Q: The target is a TonB family protein from Algoriphagus.

Its sequence: MYFYPIEESDTASYFYKSITSEDKNGNAIERVFTKSDQLVRITRSSYNAEGRFNQEETENYNLSGELISQKTKNTDNGLFLAKYYDKGTYIGEALLTVDRTYEITKPGSSDVVTTEFNEFEPAPFTDKLIWQKHLMKNLSYPQEARSKRAEGTVIVALHITEQGKLEKIEIVNPVGSEKSLIEEVLRVTKSYKGQFLPARDLDGNPIKGWLTIPVRFKLS

The starting minibinder: SSDLSPDEKFDLYFEILENKARELGLDPDDPNLEVAIEAVPPKDGSGYFLKLFFVDKNGNEVAAIFINPDDEDPEYYTAEEFAELFGDDDDDD

Backbone model:
């Protein structure tokens, strides 16, 4: 679990704290904490001199403090390798390739399986654009946000059950987001009535997982 | 009933966006290009628009169309057309 759940009675009042620092070489480090000061994410930006690309390394932790994923992204080309863990145990990795497919590797197998979806993470339905279609139908710019000239990107986290159902919604960046924008994102997210593809374990069994999605608002 | 469904409208808009990318010499299937949607109000305060666009590896917008999802017929606007018809007239500042 990456983020705090939002109670049904909450108006998105809970938040995460982000702290930025530098490592010994001057590379940026961002740490994200819950309001209870529990570390849930570390992101490190650096230049990979051997491979000659800019990279972003992200580690995500559940509320028990266990590593659940580690992602290394080449920010010059958008490709990444993500490693996944269940209760501290490596369960596999996904490599996003140039043709927008994933190469999946699991412990105990030398075979690399190419798939259209990253099985370790939930995804919107089988159509890769189904979430964007939902946004087109339902997203609006709240009048209050417009009157305040508020804009930005709200990052929502969705907890998806083994059955592909939306169980919990959390806001990743509530401190940096205006309240009416958060409320619109929650409304649009709650209005989605379709199913998601659940994440799967090493044996192919569905498991609970988190999906993060940016929702963007920009003044013209 | 001759109206396109919202899903059919999106498919048409997405095809238009892909063609705009191709006109710029981009490959719409390039893994570095991500499709994005952005809510955008017109300056005069009535209604709203969505910006459907590609974002490149550097975070730059590299092809965009503006749409009104409530239009019965699927029409789109370029950034220049949107600014002229619905945007701020004091754009040169």
């Amino acid at each position: 679990m990456y983020f705090y759940p939002i109670e049904e009675s909450d108006t998105a009042s809970y938040f995460y704290k982000s702290i930025t620092s530098e490592d010994k070489n001057g590379n940026a480090i961002e740490r994200v904490f819950t309001k209870s000061d529990q570390l849930v994410r570390i992101t490190r930006s650096s230049y990979n001199a051997e491979g000659r690309f800019n990279q972003e390394e992200t580690e995500n932790y559940n509320l028990s403090g266990e590593l659940i994923s580690q992602k290394t992204k080449n920010t010059d080309n958008g490709l990444f390798l993500a490693k996944y863990y269940d209760k501290g145990t490596y369960i596999g990795e996904a490599l996003l390739t140039v043709d927008r497919t994933y190469e999946i590797t699991k412990p105990g197998s030398s075979d690399v399986v190419t798939t259209e979806f990253n099985e370790f993470e939930p995804a919107p339905f089988t159509d890769k654009l189904i979430w964007q279609k939902h946004l087109m139908k339902n997203l609006s710019y709240p009048q209050e946000a417009r009157s305040k000239r508020a804009e930005g990107t709200v990052i929502v986290a969705l907890h998806i059950t083994e059955q592909g159902k939306l169980e919990k919604i959390e806001i990743v960046n509530p401190v940096g987001s205006e309240k009416s924008l958060i409320e619109e994102v929650l409304r649009v997210t709650k209005s989605y009535k379709g199913q998601f593809l659940p994440a799967r374990d090493l044996d192919g069994n569905p498991i609970k997982g988190w999906l993060t999605i940016p929702v963007r608002f920009k003044l013209s | 009933s001759s109206d396109l469904s919202p899903d059919e409208k999106f498919d048409l808009y997405f095809e238009i966006l892909e063609n705009k990318a191709r006109e710029l010499g981009l490959d719409p299937d390039d893994p570095n290009l991500e499709v994005a949607i952005e809510a955008v109000p017109p300056k005069d305060g009535s209604g709203y628009f969505l910006k459907l666009f590609f974002v490149d590896k550097n975070g730059n917008e590299v092809a965009a169309i503006f749409i009104n999802p409530d239009d019965e017929d699927p029409e789109y606007y370029t950034a220049e057309e949107f600014a002229e018809l619905f945007g701020d007239d004091d754009d040169d500042d």

A: Every structure and binding effect discussed here is computed rather than measured.

Q: What does I to Y at position 37, in the binder's first strand, do?

A: It is expected to reduce affinity greatly. I37 rests against target Q132, while the tyrosine variant has no reliable pose. The ring may be too bulky. The starting design remains the parent, the one that replacements build on.

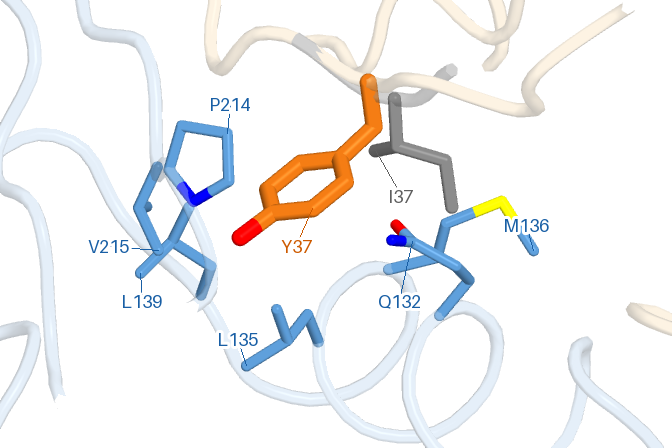
I to Y at position 37, with the old side chain gray, the new one orange, and target residues including Q132, L135 and M136 blue. These views use one predicted model apiece and draw its polar contacts as dashes; the discussion ignores those that don't recur across predictions.

Q: And D to Q at position 7, in the first helix?

A: This is expected to reduce affinity sharply. D7 forms a salt bridge with target K137, which neutral glutamine cannot make. That loss may be why no convincing complex emerges.

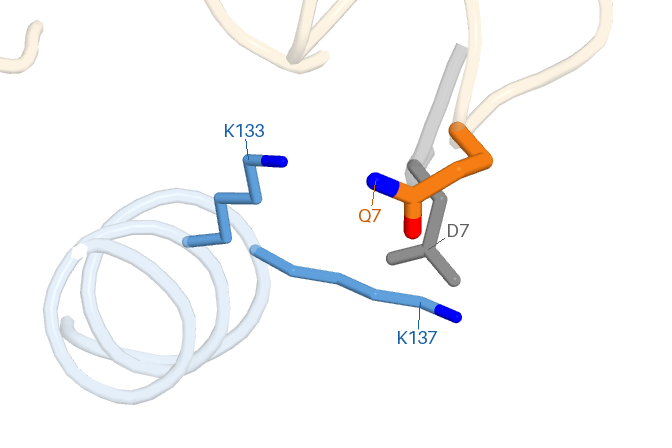
D to Q at position 7, beside target K133 and K137.

Q: What about I to W at position 37?

A: A large reduction in affinity is expected. Isoleucine's contact with target Q132 gives way to an uncertain pose. Together with tyrosine, this suggests too little room for an aromatic ring.

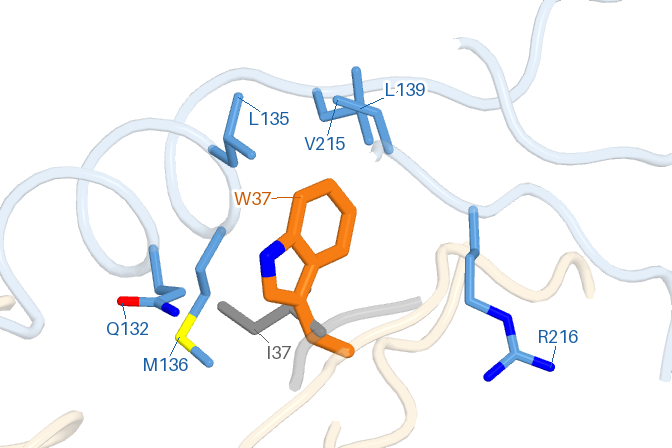
I to W at position 37, near target Q132, L135 and M136.

Q: How does the first strand take E to K at position 38 with P to K at position 41?

A: The pair is expected to reduce affinity greatly. E38 lies against target R216, F217 and K218, and P41 against target Y141, R146 and L219. The variant cannot be placed reliably. Lysines could be repelled by this positive surface, though neither replacement can be blamed individually.

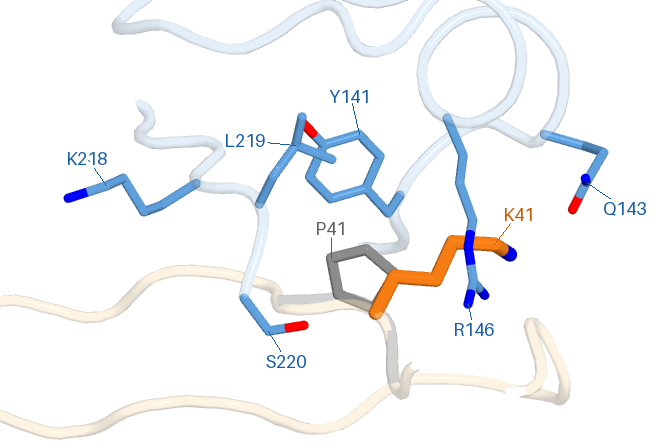
P to K at position 41, overlaid on the parent's pose near target Y141, R146 and L219.

Q: What happens with E to D at position 38?

A: It is expected to reduce affinity, and the pose is uncertain. Aspartate keeps the charge but is one carbon shorter, so it may lack glutamate's reach along target R216, F217 and K218.

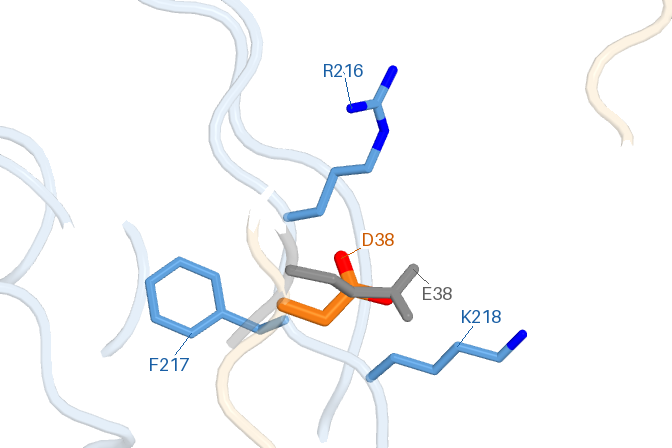
E to D at position 38, beside target R216, F217 and K218.

Q: And two loop replacements, K to L at position 43 and Y to P at position 48?

A: Together they are expected to enhance affinity, and this variant becomes the parent. K43 loses its backbone hydrogen bond to target R146, and Y48 its contact with target S140. Neither new residue touches the target consistently, but binder I37 gains contact with target L135. Proline might stiffen the loop helpfully, although the two effects cannot be separated.

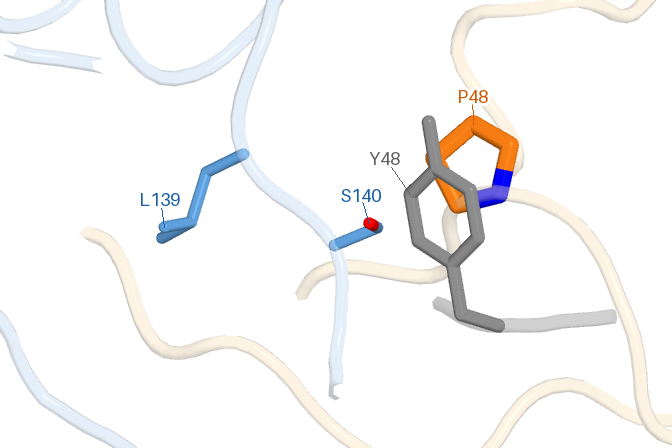
Y to P at position 48, near target L139 and S140.

Q: What does I to V at position 37 do on that parent?

A: Valine is expected to enhance affinity and is carried forward. It retains contact with target Q132 and L135, though not M136 in this model. Elsewhere, binder D29 gains a backbone hydrogen bond to target R100, and binder K57 bonds to the backbone of target T75. A smaller branched side chain may let the binder settle better, consistent with both aromatic results.

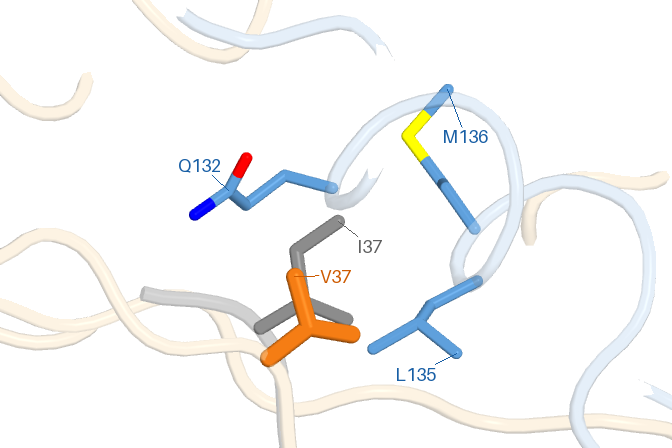
I to V at position 37, beside target Q132, L135 and M136.

Q: How about A to K at position 36, in the same strand?

A: That is expected to reduce affinity sharply. A36 only grazes target R216, and the lysine variant has no dependable pose. Crowding or repulsion from the arginine could be responsible.

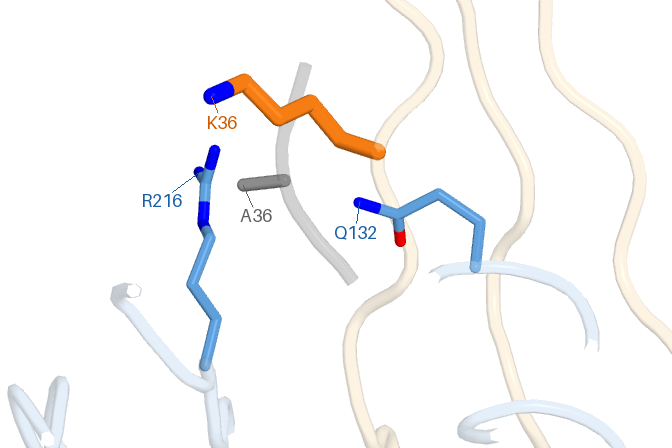
A to K at position 36, near target Q132 and R216.

Q: And E to Q at position 38?

A: Reduced affinity is expected. Glutamine touches the same target residues, R216, F217 and K218, so the contacts alone do not explain it. Alongside the aspartate result, it suggests that both negative charge and length matter.

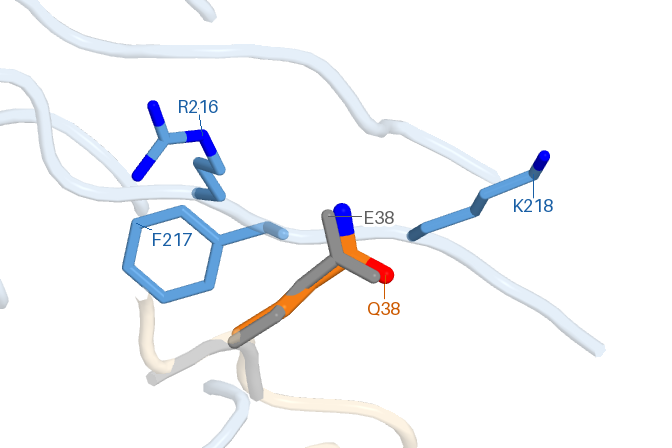
E to Q at position 38, beside target R216, F217 and K218.

Q: What comes of A to E at position 36?

A: It is expected to reduce affinity. This is despite a new salt bridge to target R216, which alanine hardly reaches, and added packing of binder P42 against target R146. Those gains leave the result unexplained. Since long side chains of either charge fare worse, small size may matter here.

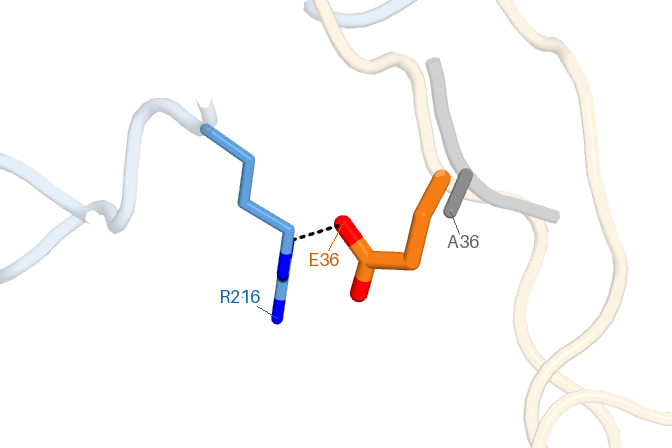
A to E at position 36, beside target R216.

Q: What about L to M at position 50, in the second strand?

A: Methionine is expected to reduce affinity. It keeps leucine's contact with target M136 and adds L139, but binder Y13, V37 and K57 lose contacts with target M136, L135 and T75, respectively. Binder D11 also approaches the like-charged target D127. The longer side chain may shift the surrounding fit.

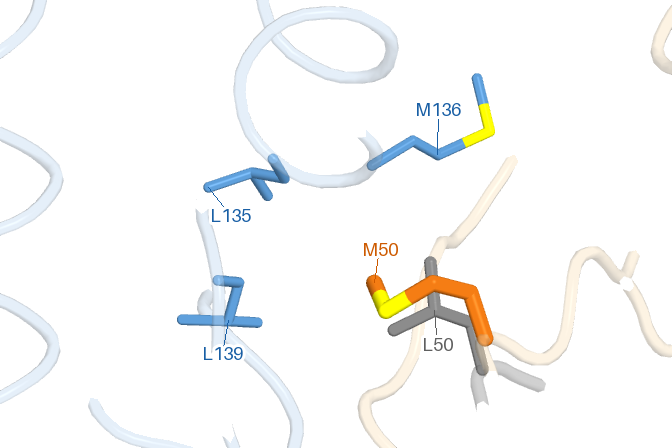
L to M at position 50, near target L135, M136 and L139.

Q: And A to V at position 39, in the first strand?

A: This is expected to reduce affinity greatly. A39 nestles against target L139, Y141 and F217, while its backbone hydrogen-bonds to those of target R216 and K218. Valine yields no trustworthy pose, perhaps because its extra methyl groups force the paired strands apart.

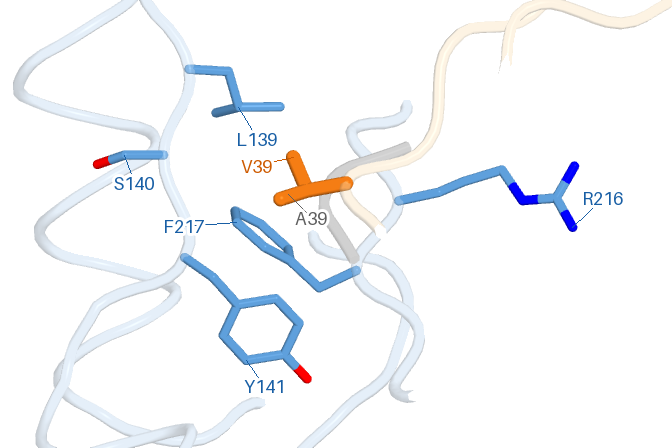
A to V at position 39, among target L139, Y141 and F217.

Q: What if E to V at position 38 accompanies A to V at position 39?

A: Again, a large reduction in affinity is expected, with no reliable pose. Valine generally suits strands, but this variant removes the negative charge beside target R216 and K218 and probably still crowds position 39.

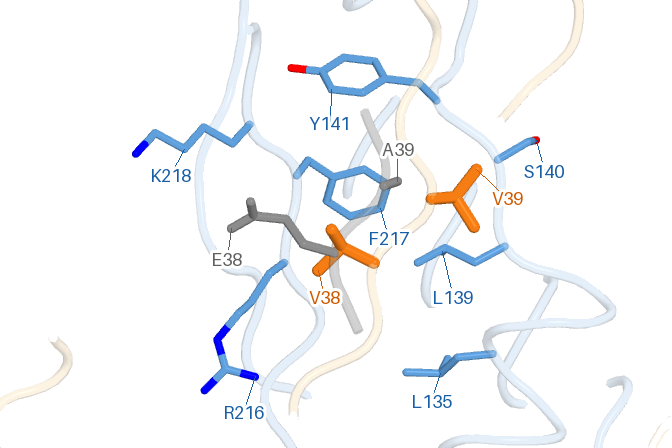
E to V at position 38 and A to V at position 39, overlaid on the parent's pose near target L139, R216, F217 and K218.

Q: How does P to Q at position 41 fare?

A: It is expected to enhance affinity and joins the parent. Glutamine keeps proline's contacts with target Y141, R146 and L219, and its backbone pairs with target K218 and S220. Binder L43 now touches target L219 and S220, making a backbone hydrogen bond with the latter. Unlike proline, glutamine has a backbone NH, which plausibly helps extend the strand pairing.

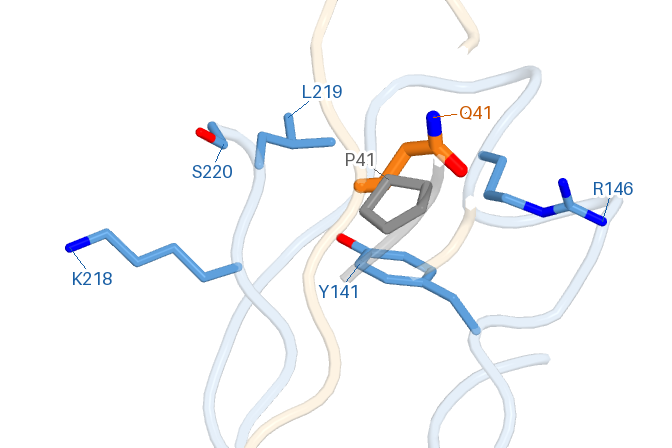
P to Q at position 41, beside target Y141, R146, K218, L219 and S220.

Q: And P to W at position 31, in a loop, with Q to D at position 41?

A: The combination is expected to reduce affinity greatly. P31 touches target L79, whereas tryptophan meets target T101. D41 preserves glutamine's contacts and adds a salt bridge to target R146, which also gains a hydrogen bond from the backbone of binder G47. However, binder L43, L50 and K57 lose contacts with target L219, L139 and T75, respectively. These losses may outweigh the gains, but which replacement causes them is unresolved.

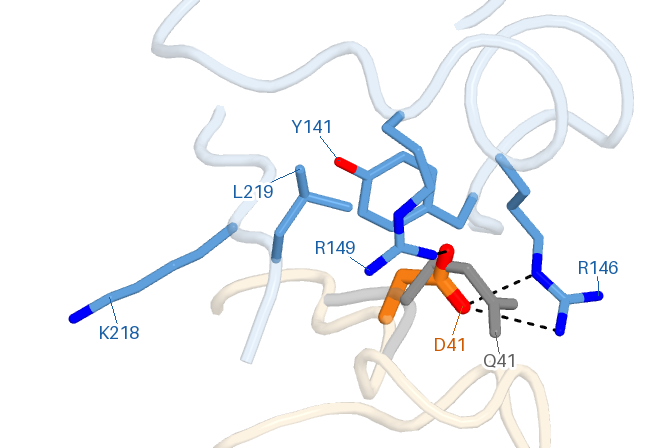
Q to D at position 41, near target Y141, R146 and L219.

Q: Which design comes out best overall?

A: The one carrying V37, Q41, L43 and P48, which together are expected to enhance affinity greatly over the start. Its interface is predicted with confidence.

Its sequence: SSDLSPDEKFDLYFEILENKARELGLDPDDPNLEVAVEAVQPLDGSGPFLKLFFVDKNGNEVAAIFINPDDEDPEYYTAEEFAELFGDDDDDD

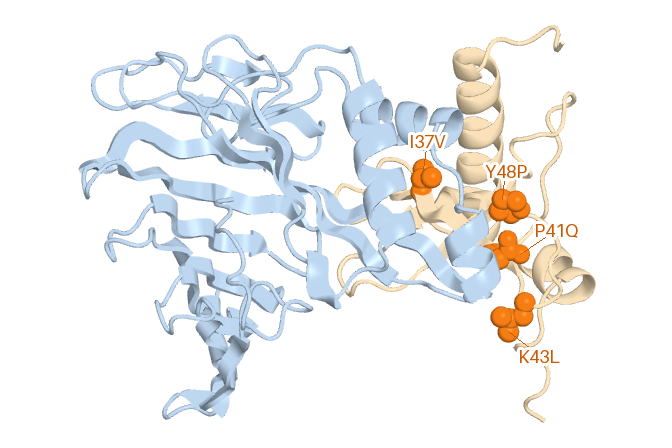
The whole final complex, with the target pale blue, the binder pale orange and side chains that differ from the start as orange spheres.

Q: What does this target want from a binder?

A: The predictions favor a binder strand paired with the target backbone from R216 to S220, through A39, Q41 and the adjoining loop's L43. Along it they prefer small alanines at 36 and 39, compact valine at 37, glutamate's length and charge at 38, and glutamine over proline at 41. L43 and P48 are supported only as a pair.

Around that strand, binder F10, F14, L50 and I67 cover a hydrophobic patch formed by target L129, M136 and L139, with leucine preferred to methionine at 50. Acidic binder D11 and D29 meet target K133 and R100. Binder D7 also seems worth keeping, although its salt bridge is absent from the final model.

The predictions argue against aromatics at 37, added bulk at 36 or 39, and new lysines near the target's basic residues. They also show that an extra salt bridge need not improve a design.